Mutating a nanobody against a Barstar family protein

The target is a Barstar family protein from Erysipelothrix sp., possibly a single domain of it: MSKFVYVLNGKVMKSKKQTHIYLKERFDFPDYYGHNLDALFDMLTGYNDSTKLNIVLIYTDDLIINQPEYGEQLIITLMEASLANDKIQLKISPQKSKSII

The starting binder is a nanobody (VHH): QVKLQQSGGGLVQPGGSLRLSCAASESLSGIYVIGWYRQAPGNQRELVATIGSLGITRYADSVKGRFTISRDNAKNTVYLQMNNLEPGDTAVYYCNLFWIPDDSDSEMYWGQGTQVTVSS

Predicted complex (target, then binder):
């Protein structure tokens, strides 16, 4: 079974704008990407490939320091997307993950 | 290993109220999201309400204004107050914890489920 692993670095997500620029580039989202959490949710729940998408968010402590409220909202959005789409697997770590899938 | 003990639920008439509880077996440090999802027979599981470690709440559109999630940190318990219940709220309600401990990878836990039935 093939899989893709997308490591997301919490250190680089320092504002709402920087977060969505980063996510668009990391996931290679199309130009119509709305640069908000609802758009992110739609993109992830719409993913439908035979290969599972493995998202690993690291340095989550830094994400929360940078963006206390928006960082938590991002985590909730990622978690909800993984529950809504079984093709999305999620692991989140406060620092560097001890295990990259 | 966290265990989630659910309580509440049951049978209620339309327009009635219920309160669900979800008690975590240990105090949670770090980042977490805890709340309820529900599933009716033949349907996919859907979000109801969650509350994060920073107190940020989210609600499904279908329950906004009727349901309220709250947290009692001293008891490691979250509550879902459900008012103005409708037949469409009939489902099994599952407590869910997504927890990022201070020094380890994220973990996810589910409660045992509790039935809520809204019927005249």
């Amino acid at each position: 079974m093939s899989k893709f692993v997308y490591v997301l670095n919490g250190k680089v997500m320092k504002s709402k704008k920087q977060t969505h620029i980063y996510l668009k580039e990391r996931f290679d989202f199309p130009d119509y990407y709305g640069h908000n959490l609802d758009a992110l949710f739609d993109m992830l729940t719409g993913y439908n490939d035979s290969t599972k998408l493995n998202i690993v968010l690291i340095y989550t402590d830094d994400l929360i320091i940078n963006q206390p409220e928006y960082g938590e909202q991002l985590i909730i959005t990622l978690m909800e997307a993984s529950l809504a789409n079984d093709k999305i697997q999620l692991k989140i770590s406060p620092q560097k993950s001890k295990s990259i899938i | 290993q966290v265990k989630l003990q659910q309580s509440g639920g049951g049978l209620v008439q339309p327009g009635g109220s219920l309160r669900l509880s979800c008690a975590a077996s240990e105090s949670l440090s770090g980042i977490y999201v805890i709340g309820w999802y529900r599933q009716a027979p033949g349907n996919q599981r859907e979000l109801v309400a969650t509350i994060g470690s920073l107190g940020i709440t989210r609600y499904a559109d279908s329950v906004k204004g009727r349901f309220t999630i709250s947290r009692d940190n001293a008891k490691n318990t979250v509550y879902l107050q459900m008012n103005n219940l409708e037949p469409g709220d009939t489902a099994v309600y599952y407590c869910n914890l997504f927890w990022i401990p201070d020094d380890s990878d994220s973990e996810m836990y589910w409660g045992q489920g509790t039935q809520v039935t809204v019927s005249s």

The site combines a helical face of the target, including E72, I75, I76, M79, E80 and L83, with a strand from L90 to S93. At the start, the binder's CDR2 loop lies against target E72, I76 and E80, while CDR3 reaches from the helical face to the strand. CDR1 and the framework add hydrophobic contacts. Residues are numbered sequentially along each chain, not by an antibody scheme.

All structures and outcomes here are a model's predictions, untested by experiment. Each design is made from, and compared with, the working design, meaning the best so far.

1. What verdict describes the predicted effect of S53Y, R58L and D102L on binding? Decline. Binder R58 loses its salt bridge to target E80 and its hydrogen bond to T77 when it becomes leucine. Binder Y53 packs against target I64 and E72 but keeps only the backbone hydrogen bond to E72, and position 102 has little contact either way. Lost polar pairing is a plausible cause, though no single mutation can be blamed.

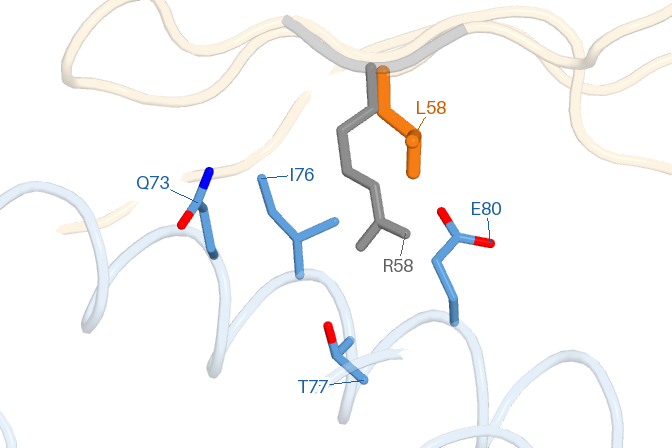
R58L is shown with the old side chain in gray, the new one in orange, and target Q73, I76, T77 and E80 in blue. Here and below, any dashes link polar atoms that lie close in one sampled model; the text goes by what most predictions agree on, which may be fewer bonds.

2. Which direction does predicted binding move with S53L? Sharply downward. Serine hydrogen-bonds to target E72 through both backbone and side chain, whereas leucine offers only the backbone. Binder I31, V33 and I56 also lose some packing. A bulky, nonpolar group beside the carboxylate may disturb how CDR1 and CDR2 sit.

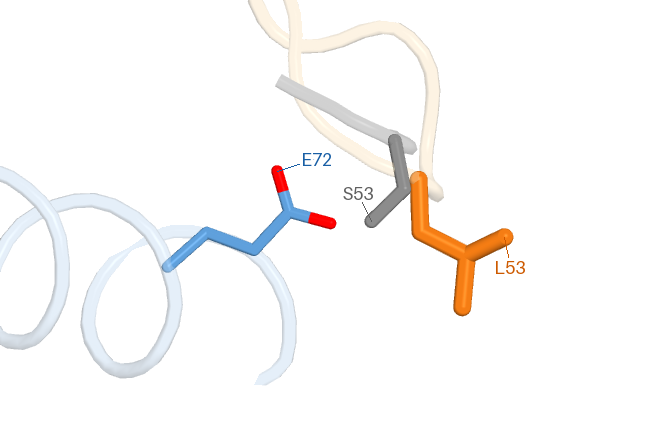
S53L is shown beside target E72.

3. How would binding shift if the binder took on G52L, N96D and D102R? It is predicted to weaken greatly. The original residues only graze the target: G52 at target E72, N96 at M79 and L83, and D102 at P94 and Q95. The variant cannot be placed reliably, so no new contacts reveal which mutation does the harm.

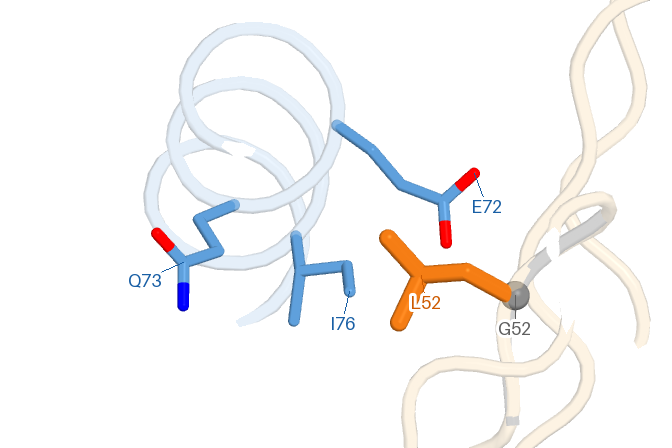
G52L is laid onto the working design's pose, near target E72, Q73 and I76.

4. What is the expected binding consequence of D105V? Negligible. This CDR3 aspartate forms a salt bridge with target K91 and hydrogen bonds with S93 and S97, while valine merely brushes target I92 and S93. Binder S53 also loses a hydrogen bond to target E72. These polar links may bring little net benefit, perhaps because water competes for them. The mutation is not kept.

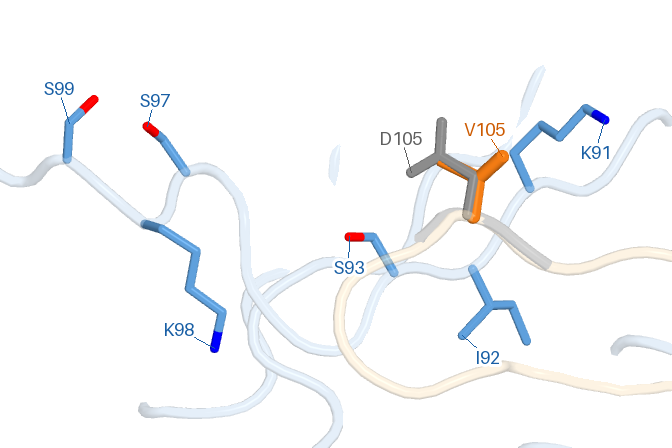
D105V is shown with target K91, I92, S93 and S97.

5. Which way does modelled binding go with P101I? Downward. The CDR3 proline lightly touches target P94, and isoleucine finds no lasting partner. Binder R58 gains a salt bridge to target D38, but binder I56, R58 and F98 lose packing on the helical face. Proline restricts the backbone, so it may help by shaping the loop.

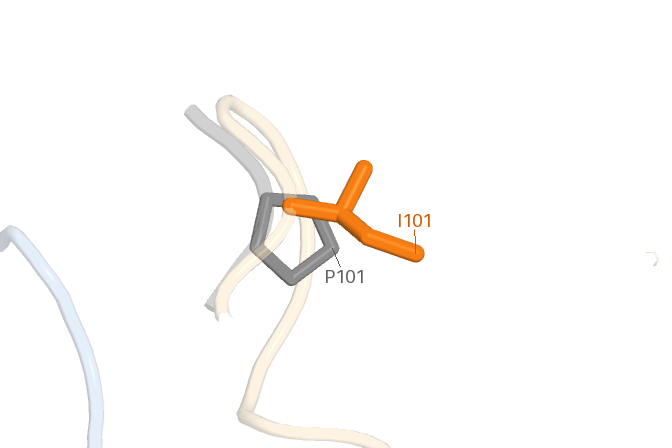
P101I is shown with no target residue close enough to draw.

6. What would S106R do to binding? It is expected to weaken it. Binder S106 packs against target I92 and holds its backbone through both backbone and side-chain hydrogen bonds. Arginine bonds to the backbone of target L90 instead, and the binder shifts, losing some CDR2 packing. A small hydroxyl side chain seems better suited to this close approach to the strand.

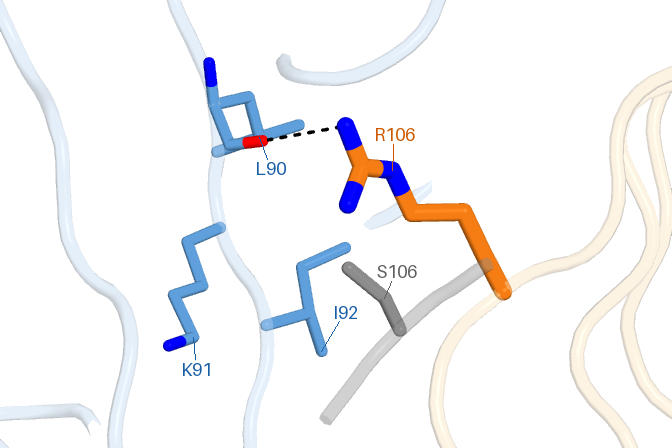
S106R is shown with target L90, K91 and I92.

7. What word sums up the predicted binding effect of S104R? Negligible. Both residues sit at the fringe of the interface, just reaching target I92 and P94, and the added charge finds no salt-bridge partner. A few contacts change elsewhere, and the working design stays as it is.

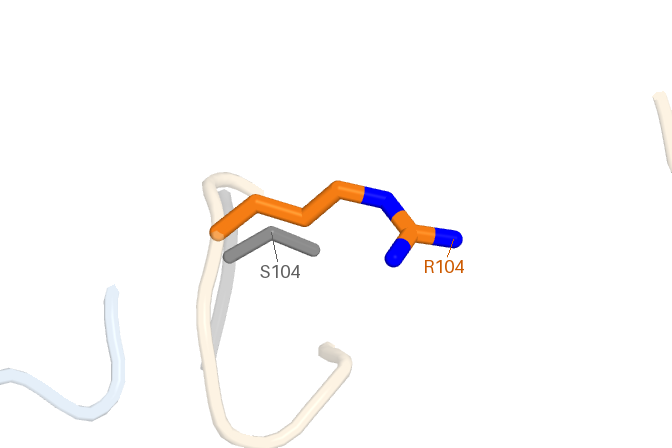
S104R is shown with no target residue in drawing range.

8. In which direction does F98Y take predicted binding? Downward. In CDR3, F98 lies against a hydrophobic patch of target I75, M79, L90 and I92. Tyrosine adds a hydrogen bond to the backbone of target L90, but both it and binder I100 lose contact with target I75. Accommodating the hydroxyl appears to cost more than the bond returns.

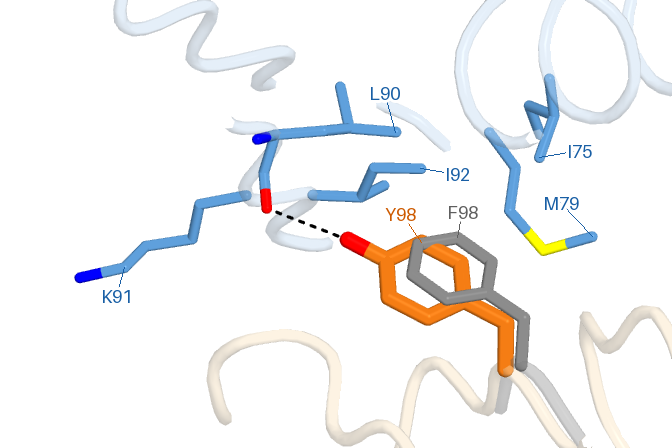
F98Y is shown among target I75, M79, L90, K91 and I92.

9. How would binding respond to L54R? The model expects it to weaken. The CDR2 leucine rests against target P68 and E72, and its backbone hydrogen-bonds to E72. Arginine gains a salt bridge to that glutamate but gives up the backbone bond and the P68 contact as the binder moves. Matching charges apparently cannot make up for the altered fit.

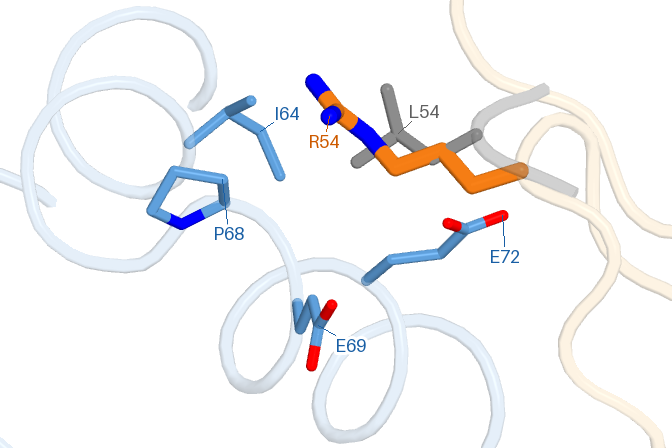
L54R is shown with target I64, P68, E69 and E72.

10. What verdict fits the computed binding consequence of L54Y? Decline. Tyrosine still packs against target E72 but, like arginine, loses target P68 and the backbone hydrogen bond. Binder F98 again parts from target I75. Both substitutions suggest that leucine fits here better than a longer, more polar side chain.

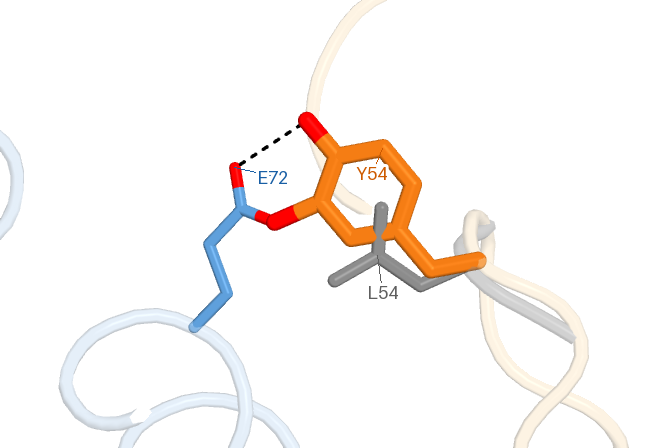
L54Y is shown beside target E72, with the old binder laid onto the new pose.

11. Where does predicted binding move with N96W? Nowhere much; it stays about flat. At the base of CDR3, tryptophan packs against target M79 and L83, which asparagine scarcely reaches. Binder I31, L47 and T50 gain contacts too, but binder Y37, I56 and F98 lose some. The gains and losses may cancel, and the mutation is not kept.

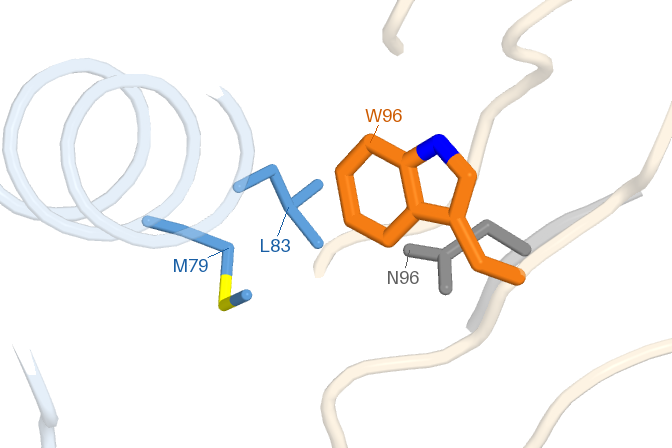
N96W is shown with target M79 and L83.

12. How would binding change with I31V, G52K and L54Y? It is predicted to fall steeply. In the working design, binder I31 touches target I64, and binder G52 and L54 lie by target E72. The variant has no dependable pose to compare. L54Y is unfavorable alone and a long lysine may crowd CDR2, but the individual contributions are unresolved.

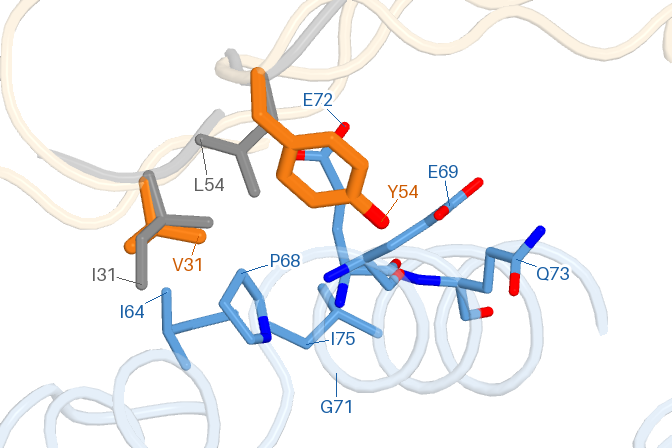
L54Y and I31V are laid onto the working design's pose, near target I64, P68, E72 and I75.

13. What verdict captures the modelled effect of S104Y on binding? Decline. Tyrosine, like serine, makes only glancing contact with target I92 and P94. The contacts do not explain this result, and size alone is a doubtful reason because arginine is tolerated here.

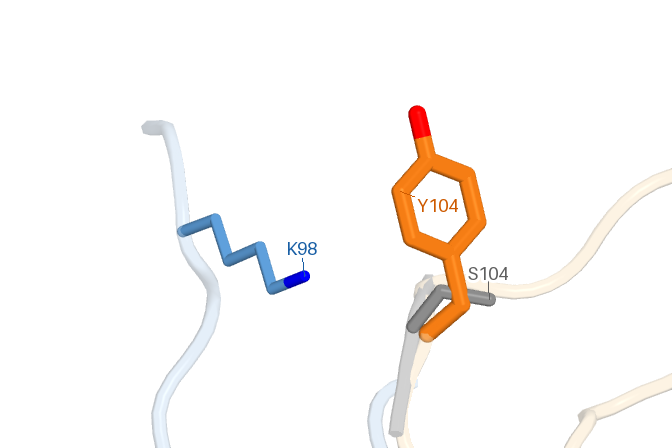
S104Y is shown near target K98.

14. Which direction does expected binding take with F98H? Downward. Histidine keeps the contact with target M79 but loses I75, L90 and I92, and some CDR2 packing goes as well. Taken with F98Y, this suggests that the patch prefers a wholly nonpolar ring.

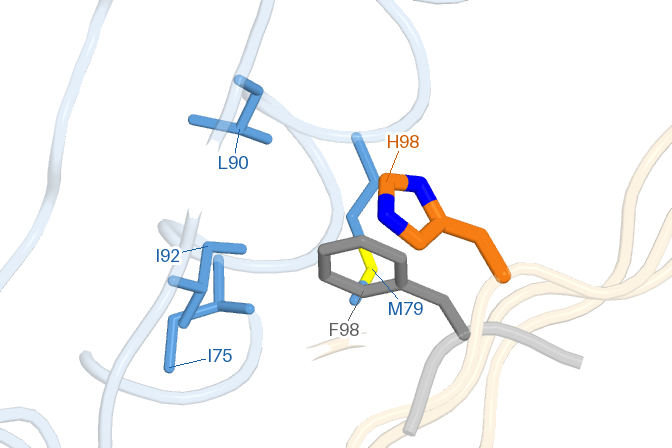
F98H is shown among target I75, M79, L90 and I92.

15. How would binding shift if CDR3 took on I100V, D103G and D105V? It is predicted to strengthen, and this becomes the working design. Binder position 100 keeps target I92 and trades I75, S93 and P94 for M79. Position 103 loses its backbone hydrogen bond to target K98, and V105 packs against target S93 in place of aspartate's polar links. The binder resettles, with its I31 moving from target I64 to E72 and I76, and its V33 from target I76 toward E80. The new seating may explain the gain. D105V alone changes little, so the benefit presumably involves one or both of the other mutations.

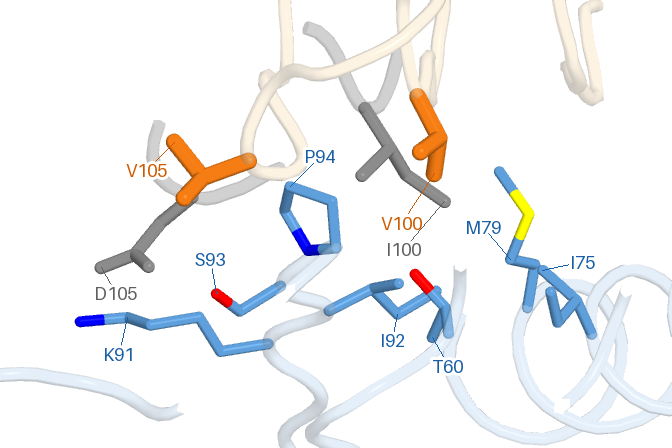
D105V and I100V are shown with target I75, M79, K91, I92, S93 and P94.

16. What is predicted for binding with W99F? Collapse. This CDR3 tryptophan only skims target M79, yet with phenylalanine the binder finds no reliable placement. Direct contacts do not account for so large a loss. The larger ring may support the loop between binder F98 and V100.

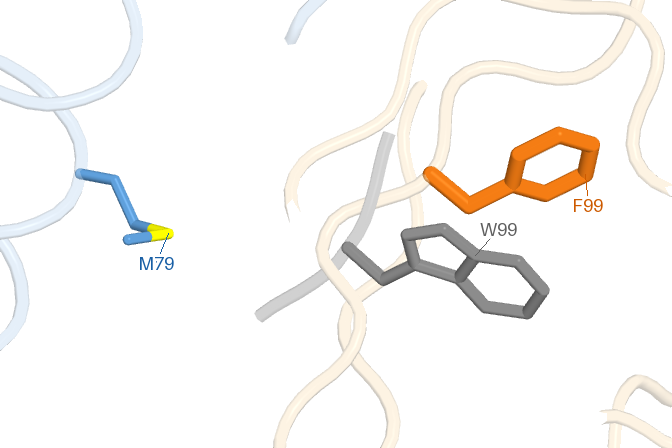
W99F is shown near target M79.

17. Which way does computed binding move with I31P, V33P and R58E? Far downward. In the working design, binder I31 covers target E72, I75 and I76, and binder V33 covers target M79, E80 and L83. Binder R58 lies against target F41 and forms a salt bridge with E80. The variant yields no trustworthy pose. Prolines could distort CDR1 and glutamate could repel target E80, but these effects cannot be separated.

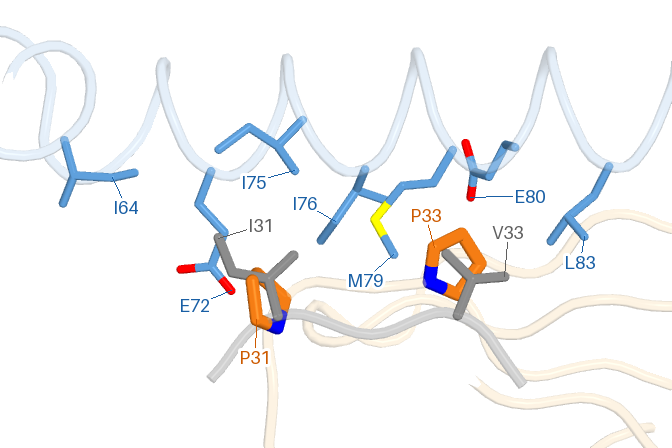
I31P and V33P are laid onto the working design's pose, with target E72, I75, I76, M79, E80 and L83.

18. What would happen to binding with I56G? It is expected to strengthen, and the mutation joins the working design. Since the binder resettled, I56 has only brushed target E80. Glycine makes no stable contact, and binder S53 loses a hydrogen bond to target E72, so the contacts leave the gain unexplained. Glycine may let CDR2 turn with less strain.

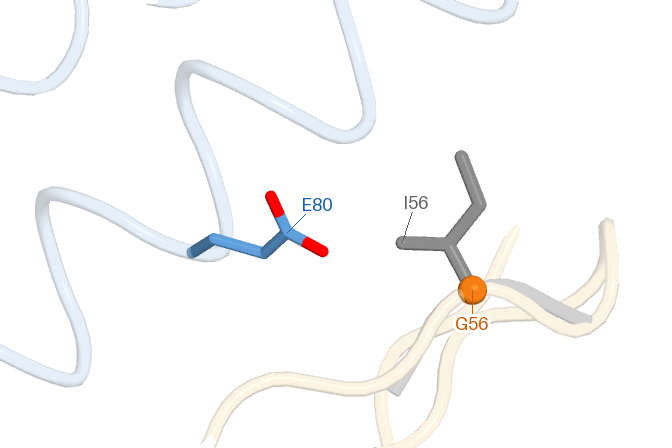
I56G is shown near target E80.

19. What word describes the predicted binding consequence of G52N? Improvement. Glycine has no lasting contact here, whereas asparagine packs against target I76 and hydrogen-bonds to E80. A modest polar side chain seems to fill available space while pairing with the carboxylate, and it is kept. The earlier leucine and lysine came with other mutations and before the binder resettled, so they are not direct comparisons.

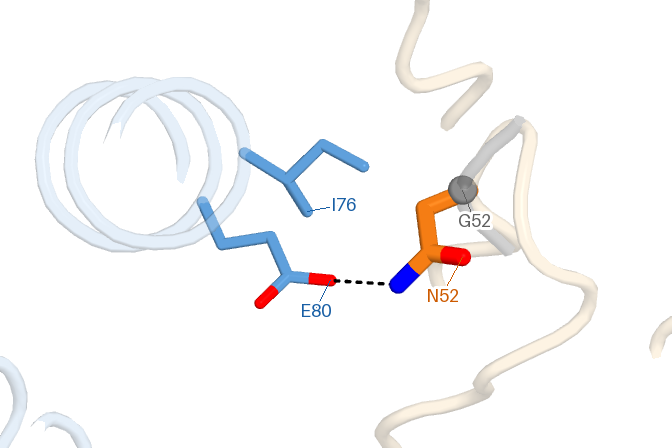
G52N is shown with target I76 and E80.

Design 19 is the best overall, carrying G52N, I56G, I100V, D103G and D105V, and it is predicted to bind far better than the start: QVKLQQSGGGLVQPGGSLRLSCAASESLSGIYVIGWYRQAPGNQRELVATINSLGGTRYADSVKGRFTISRDNAKNTVYLQMNNLEPGDTAVYYCNLFWVPDGSVSEMYWGQGTQVTVSS

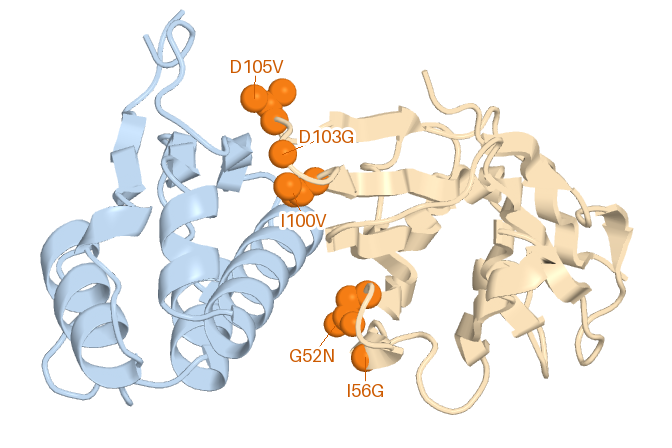
The final complex shows the target in pale blue and the binder in pale orange, with side chains that differ from the start as orange spheres.

The predictions favor a binder that covers the target's helical face and neighboring strand with nonpolar side chains. Binder I31, V33 and L54 cover the stretch from target E72 to L83, while framework Y37 and L47 meet target L83. Binder F98 and V100 link target M79 to L90 and I92, with phenylalanine preferred at 98. The favored polar contacts are binder N52 and R58 with target E80, and the small S106 with the backbone of target I92. Binder W99, P101 and G56 are also preferred despite little contact, possibly for loop shape, and G103 and V105 are supported as a set with V100.

The predictions disfavor a polar ring at binder position 98, leucine at 53, arginine or tyrosine at 54, tyrosine at 104 and arginine at 106, all tried in the starting design. They also disfavor CDR1 prolines combined with an acidic residue at 58. On this target, a new hydrogen bond or salt bridge appears to help when the surrounding packing survives.